Target, a Gammaproteobacteria glutamate-ammonia-ligase adenylyltransferase (possibly one domain of it): MDRFTRNYSITLGLILIVFLGWALYEDPLVADLNALLEQDSDVAAYPHRFQVLALHDGVATMSSPRSSDFPVYRALGILFPPLANRAQDNPDLMQAQQDLARVQKRAMAIVLESGKAKRVRWELDRDWLSRHGVQVGL

Starting design, a 74-residue minibinder: GAEALRAELQQATDDLFAEFPNDMDDAQRAELIQFAEDSYQAYKAYVANGPSEEDAERIKKFHLIQFYNATWDV

A model of the two together, with the target as the first chain:
Amino acid sequence: MDRFTRNYSITLGLILIVFLGWALYEDPLVADLNALLEQDSDVAAYPHRFQVLALHDGVATMSSPRSSDFPVYRALGILFPPLANRAQDNPDLMQAQQDLARVQKRAMAIVLESGKAKRVRWELDRDWLSRHGVQVGL
Amino acid sequence: GAEALRAELQQATDDLFAEFPNDMDDAQRAELIQFAEDSYQAYKAYVANGPSEEDAERIKKFHLIQFYNATWDV
């Protein structure tokens, strides 16, 4: 292998390593926020992992098990299978909705009170849904 | 009896708008206000039929929970 080909291959290898490093990189601020969330007993105990996915321009994007495209009743049926297909006014289902709202609000408060984010934007946790065999929106 | 739900919805709306003043535009706020009014009117009609105290309390809680769910979807 001549010198030009070796140097060219090394350069391409370094470019690949940089792209892989960039693709695997987690912002230290995002890691710090997720550590704060995992330290909270209520957030850590909840079956859905509320986590920060990104932090840009003071806006933290956080994972949610529910959205306008994936209603809370479906999310709760995945999180708590005995609650699937219950009437909407069922007391256990209503309590689970309140518990979800309480923990999700607490996760948002932890991120906002950290001083590292000014706003939270919620994004449907499609990876979580995929792990449970659920496909949402094409 | 419907006055209790209306008071709680008004308080929840006031608290939400005060806590997150920059997170909603005027159309989103109007949507939640209309949702609260529709919930109140539906509950008022329901309690006019004379449900049991237990059923009235359960349906009041249902309306409050649906309002909180709506705030997460806007």

The site lies largely along a helical stretch of the target that includes M94, Q97, Q98, Q104, K105 and M108, flanked by loop residues R66, Q88 and D89 and strand residue W122. The binder meets it mainly through helix 3, with help from helix 1 and the loop after it.

All structures and outcomes here are computed predictions, and none comes from a binding experiment. Each round makes substitutions in the best binder so far, called the incumbent, and compares the variant with it.

## Round 1: E19W, R58H, D73L

What happens when E19W in helix 1 joins R58H and D73L in helix 3?

Result: The trio is predicted to destabilize the complex greatly, leaving no reliable pose. In the incumbent, E19 and R58 form salt bridges with target K105 and D89, while D73 only grazes target S67 and S68. Losing complementary charges is a plausible cause, though no single substitution can be blamed.

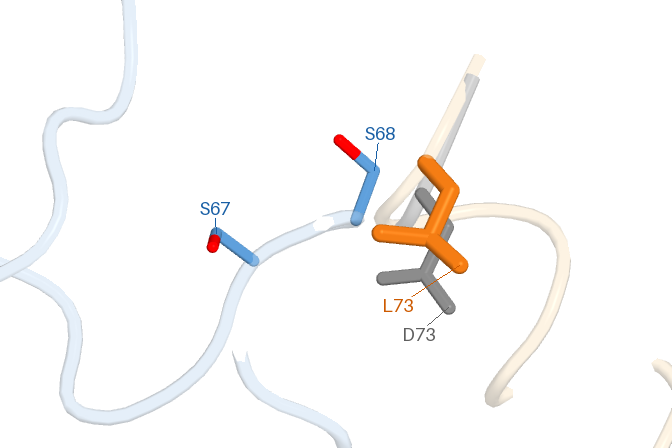
D73L near target S67 and S68, overlaid on the incumbent's pose, with the old side chain gray, the new one orange and target residues blue. Only one of the repeated predictions is pictured each time, with dashes for its possible hydrogen bonds; the description keeps to bonds found in a majority of the models.

## Round 2: F20V, K61V, F62K

How does the binder fare with F20V in the loop and K61V and F62K in helix 3?

Result: A large destabilization is predicted, and the variant cannot be placed with confidence. Binder F20 originally rests on target M108, K61 on M94, and F62 on Q88, D89 and M94. Shorter side chains, and a charge in place of a ring, may leave the target's two methionines poorly covered.

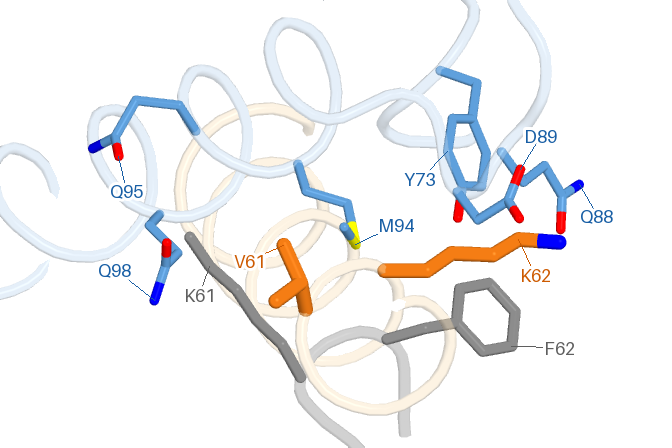
F62K and K61V overlaid on the incumbent's pose, near target Q88, D89 and M94.

## Round 3: W72F

What does W72F, a change of aromatic ring in helix 3, do?

Result: It is predicted to stabilize the complex greatly, and the variant becomes the incumbent. Both rings contact target R66, Q104, K105 and W122, but phenylalanine exchanges M108 for A101. Nearby, binder N69 gains packing against target R66 and Q97 and a hydrogen bond to the Q97 backbone. The smaller ring may let this part of helix 3 settle closer.

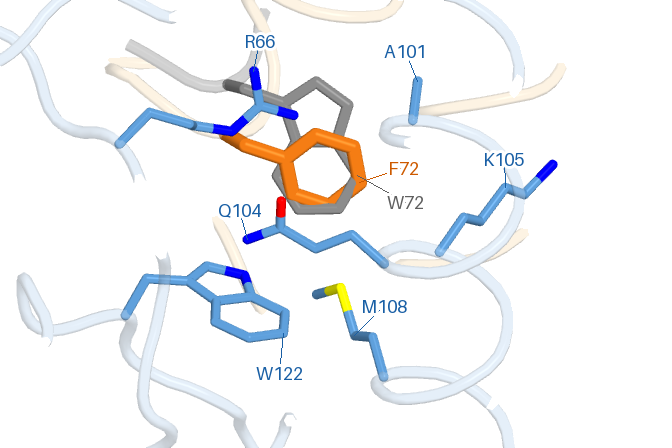
W72F among target R66, A101, Q104, K105, M108 and W122.

## Round 4: F62Y

Does adding a hydroxyl in helix 3 through F62Y matter?

Result: Predicted stability is about the same, so F62 stays. Tyrosine still lies against target Q88 and M94 and adds a hydrogen bond to Q88, but loses contact with D89. Binder N69 also stops packing against target Q97. The gain and losses may cancel.

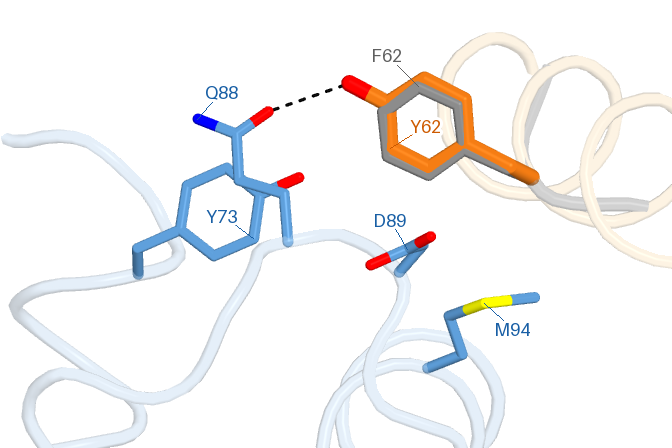
F62Y beside target Y73, Q88, D89 and M94.

## Round 5: F20E, F72W, D73Q

What follows from combining F20E in the loop with F72W and D73Q in helix 3?

Result: The set is predicted to destabilize the complex severely, with no dependable pose. It reverses round 3, removes the charge of binder D73 beside target S67, and puts a carboxylate where F20 covers target K105, M108 and L112. That mostly greasy patch probably suits glutamate poorly, although only the ring change has been compared alone.

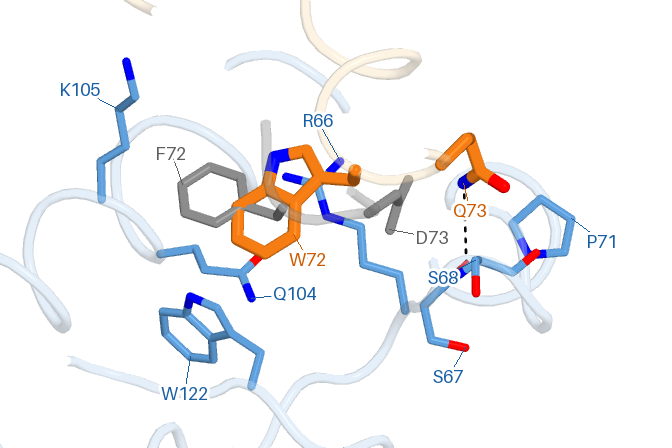
F72W and D73Q with target R66, S67, Q104, K105 and W122.

## Round 6: N69Y

How does N69Y, in helix 3, affect the complex?

Result: This one substitution is predicted to destabilize it greatly, and no trustworthy pose emerges. Binder N69 fits against target R66 and Q97, hydrogen bonding to the former and to the backbone of the latter. A tyrosine ring is probably too bulky for that space.

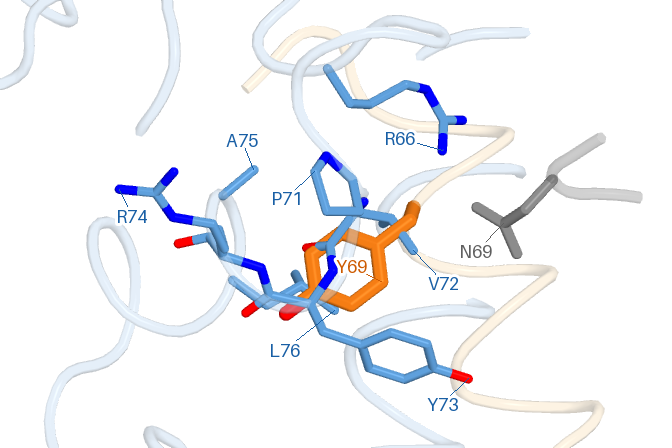
N69Y overlaid on the incumbent's pose, near target R66, V72 and Y73.

## Round 7: N22D, N69M, D73I

What about N22D in the loop, together with N69M and D73I in helix 3?

Result: The prediction is a much less stable complex, with the binder's placement uncertain. In the incumbent, N22 only brushes target K118 and R119, N69 bonds to target R66 and Q97, and D73 touches target S67. Removing two polar groups near the target's R66 loop may be costly, but the three effects cannot be separated.

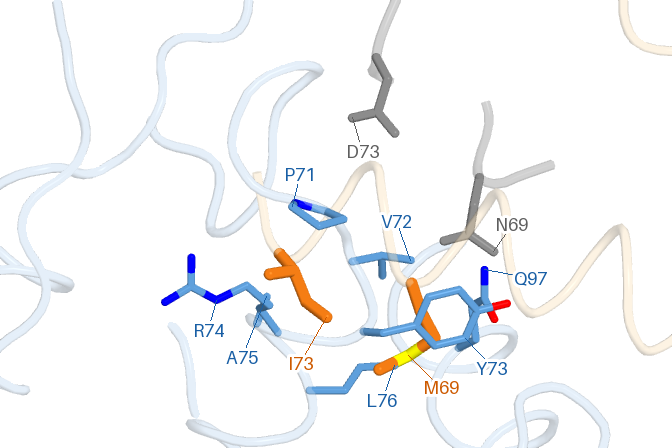
N69M and D73I overlaid on the incumbent's pose, near target V72, Y73 and Q97.

## Round 8: D23Q

What comes of D23Q, which puts a longer, neutral side chain in the loop?

Result: D23Q is predicted to stabilize the complex and is carried forward. Position 23 keeps its contact with target M108 and its hydrogen bond to the V120 backbone, while its packing shifts from R119 to V120. Glutamine's extra methylene and lack of charge may suit these nonpolar neighbors. The gain comes even though binder Q66 loses a hydrogen bond to target Y73 and binder E19 now sits near the like-charged target E113.

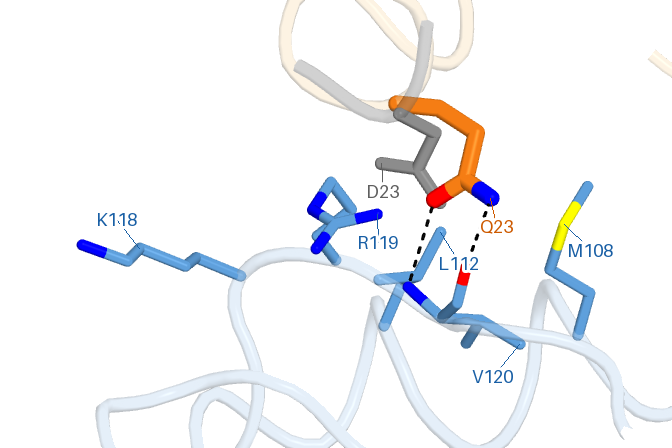
D23Q with target M108, L112, K118, R119 and V120.

## Round 9: F20P, K61A, F72Y

Where do F20P in the loop and K61A and F72Y in helix 3 lead?

Result: Together they are predicted to destabilize the complex greatly. Proline gives up the contacts of binder F20 with target K105, M108, A109 and L112. A61 scarcely reaches target M94, and binder Y72 loses target A101 and K105. The salt bridge from binder E19 to target K105 also disappears. Binder P21 and N22 find new contacts, apparently too little to offset losses along the target helix.

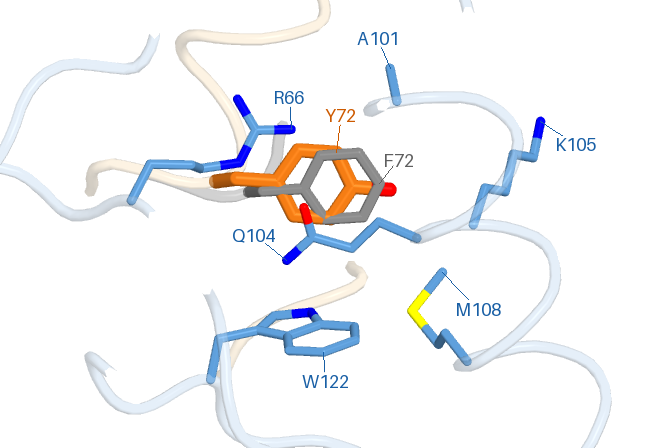
F72Y among target R66, A101, Q104, K105, M108 and W122.

## Round 10: Y68A

What is the effect of Y68A in helix 3?

Result: The substitution is predicted to leave stability essentially unchanged, and the incumbent stands. Tyrosine and alanine both merely skim target A101, which suggests that this ring contributes little to the interface despite its size.

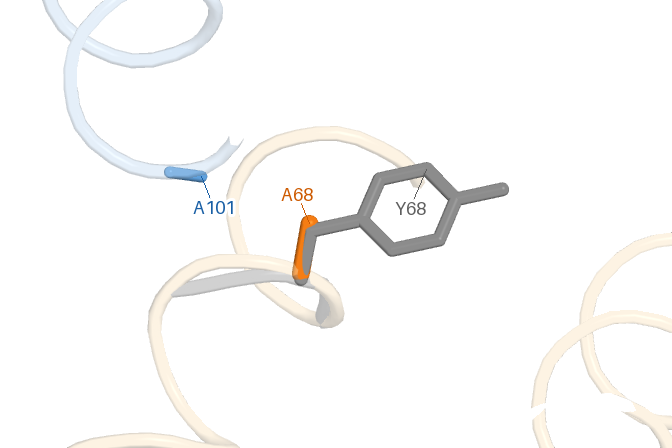
Y68A beside target A101.

## Round 11: N69L

How does the complex respond to N69L in helix 3?

Result: Its predicted stability holds level, and N69L is not adopted here. Leucine forfeits the amide's hydrogen bonds to target R66 and Q97, keeps a backbone bond to R66, and nestles against R66, V72, Q97 and A101. Nonpolar packing seems to compensate for the lost bonds. This suggests that the tyrosine in round 6 suffers more from its size than from the missing amide.

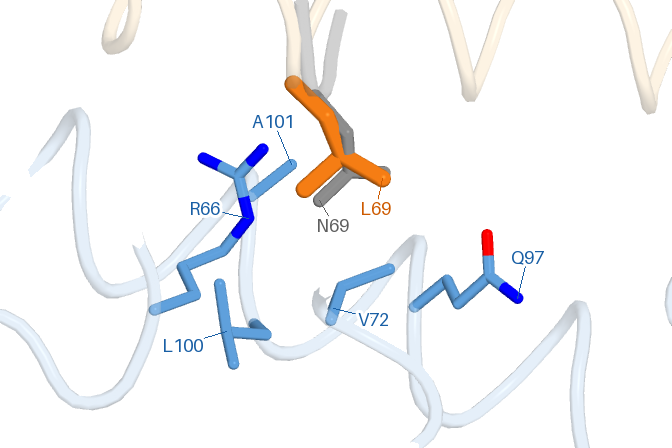
N69L with target R66, V72, Q97, L100 and A101.

## Round 12: N22R

Does N22R, a positive charge in the loop, make a difference?

Result: It is predicted neither to stabilize nor to destabilize the complex appreciably, so N22 remains. Asparagine hardly reaches target K118 and R119, whereas arginine lies against K118. Repulsion between like charges may offset the added contact.

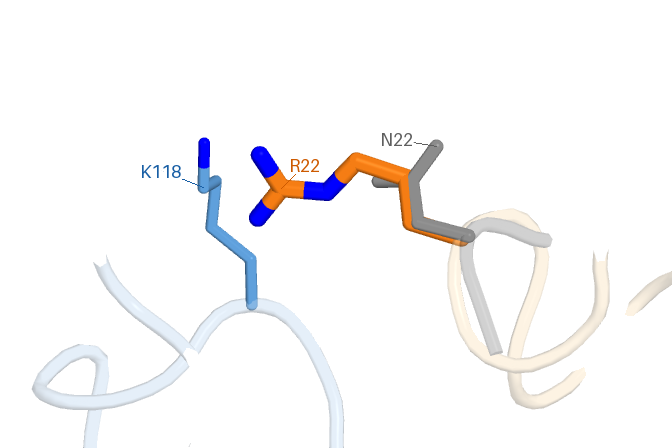
N22R beside target K118.

## Round 13: A42K, Y43F, A70K

What do A42K and Y43F in helix 2 do alongside A70K in helix 3?

Result: The modelled complex is about as stable as before, and the incumbent is kept. Positions 42 and 43 have no lasting target contact in either design, and position 70 loses only a glancing touch with target R66. All three probably lie outside the working interface.

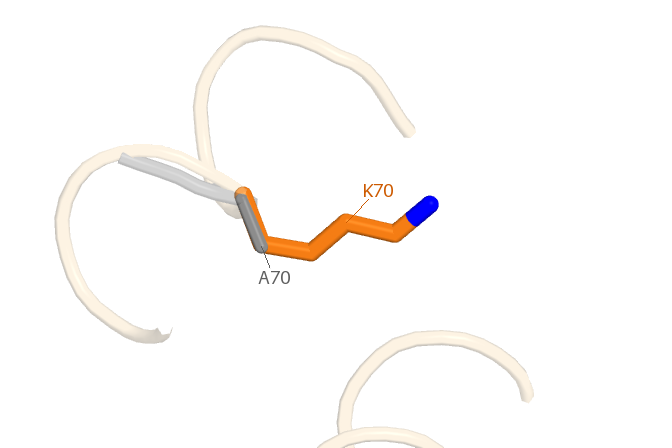
A70K, with no target residue close enough to draw.

## Round 14: I65S

What happens when I65S places a small polar side chain in helix 3?

Result: I65S is predicted to destabilize the complex and is set aside. Isoleucine covers target M94, Q97 and Q98. Serine replaces that packing with a backbone hydrogen bond to Q97 and a hydrogen bond to Q98. Because such bonds compete with water, they may not repay the loss of buried nonpolar surface.

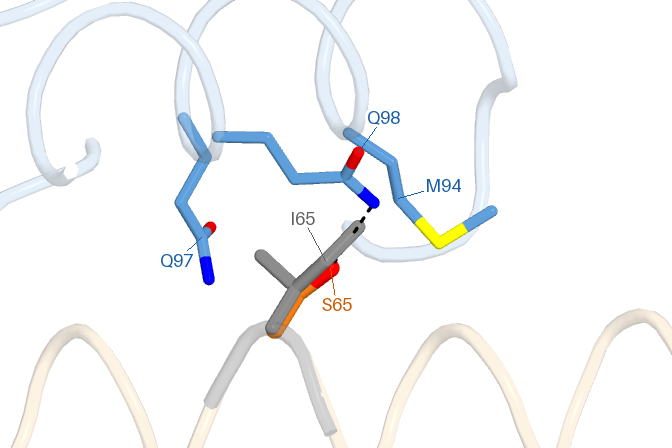
I65S with target M94, Q97 and Q98.

## Round 15: F20W

How does a larger ring in the loop, F20W, compare?

Result: Little change in stability is predicted, so F20 stays. Tryptophan retains target M108, A109 and L112 but no longer leans on K105. This hydrophobic patch appears to accept either ring, with no reward for extra bulk.

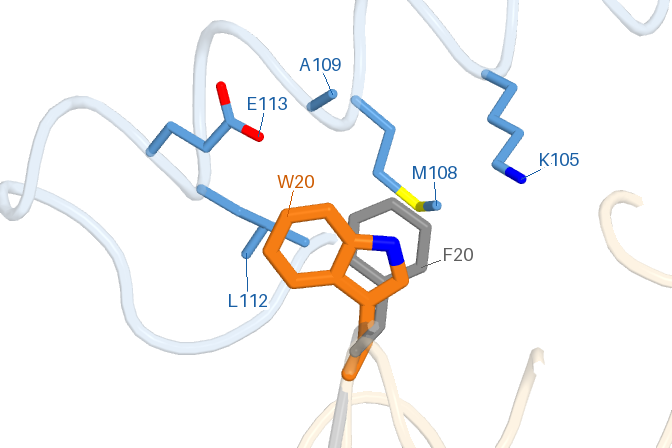
F20W with target K105, M108, A109, L112 and E113.

## Round 16: D73S

What does D73S do near the end of helix 3?

Result: The prediction is a destabilized complex, and D73 is retained. In this incumbent, the aspartate forms a salt bridge with target R66 and rests against S67, whereas serine just grazes S68. Binder N69 also loses some of its contacts with target R66 and Q97. The salt bridge may therefore help hold the neighboring helical turn in place.

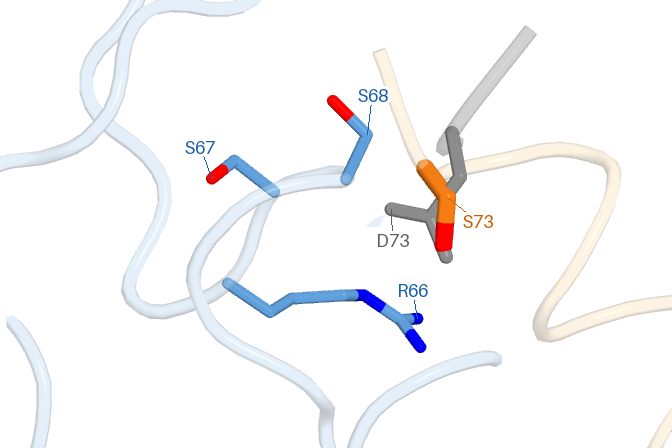
D73S near target R66, S67 and S68.

## Round 17: M24Y, Y68A, N69L

What happens when M24Y in the loop accompanies Y68A and N69L in helix 3?

Result: The combination is predicted to stabilize the complex, and all three substitutions enter the incumbent. Y24 lightly touches target M108, where M24 has no steady contact. A68 remains at the fringe of target A101, and L69 again trades amide hydrogen bonds for packing that extends to target V72, Q97 and A101.

Y68A and N69L are each neutral alone, so the gain may come from M24Y or from the substitutions acting together. The contacts do not settle which.

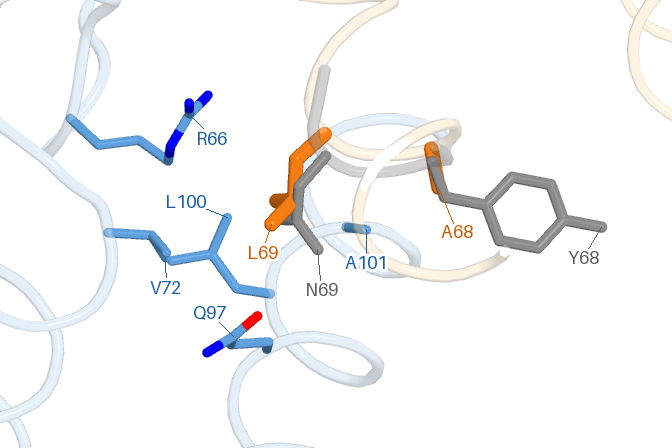
N69L and Y68A with target R66, V72, Q97, L100 and A101.

## Round 18: K61L, F62Y, I65N

How do K61L, F62Y and I65N, all in helix 3, work out together?

Result: Predicted stability stays about level, and the incumbent remains. Position 61 now only skims target M94, and position 62 loosens its contact with Q88 and M94. Binder N65 stops packing against target M94 but hydrogen bonds to its backbone and to Q98. Unlike serine in round 14, it still fits against Q97 and Q98, which may help balance the losses.

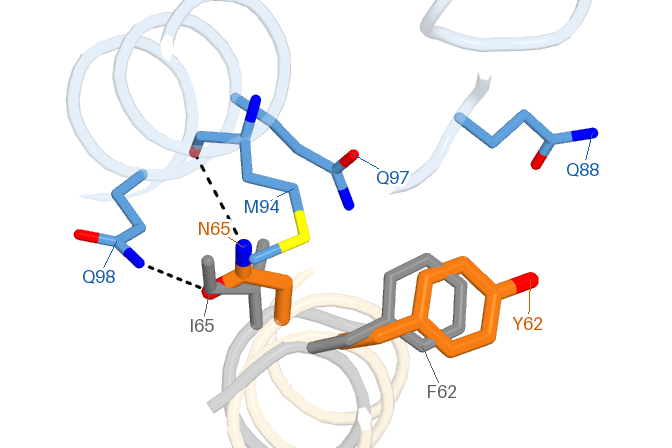
I65N and F62Y with target Q88, M94, Q97 and Q98.

## The design and its lessons

The best design overall comes from round 17 and carries D23Q, M24Y, Y68A, N69L and W72F. Its complex is predicted to be far more stable than that of the starting design, and its interface is modelled with confidence.

Final sequence: GAEALRAELQQATDDLFAEFPNQYDDAQRAELIQFAEDSYQAYKAYVANGPSEEDAERIKKFHLIQFALATFDV

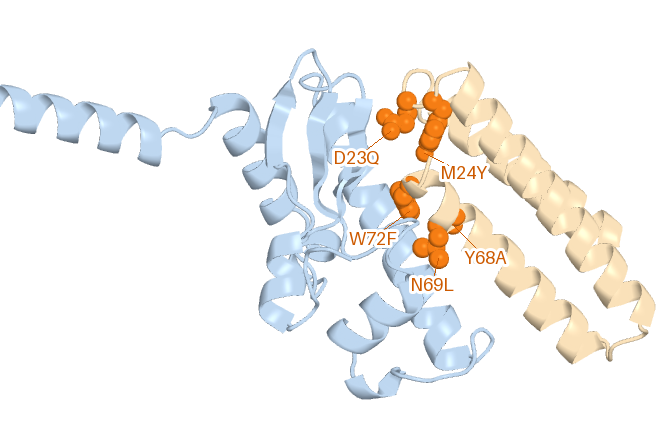
The whole final complex, with the target pale blue, the binder pale orange and side chains that differ from the start as orange spheres.

The predictions favor well-sized nonpolar side chains along the target helix. At binder position 72, phenylalanine does much better than tryptophan against target A101, Q104, K105 and W122. Position 20 takes phenylalanine or tryptophan over target M108, A109 and L112. Position 65 favors isoleucine over serine against target M94, Q97 and Q98, though asparagine is tolerated in one combination. Position 69 accepts leucine or asparagine, and position 62 phenylalanine or tyrosine.

Around that core, the predictions favor glutamine at binder position 23, bonded to the backbone of target V120, and aspartate at 73, paired with target R66. The salt bridges from binder E19 and R58 to target K105 and D89 look worth keeping, though neither is tested alone. The predictions argue against tyrosine at 69 and against shrinking 65 or 73 to serine. Removing the ring at 20 also looks risky, although that evidence comes only from combined substitutions.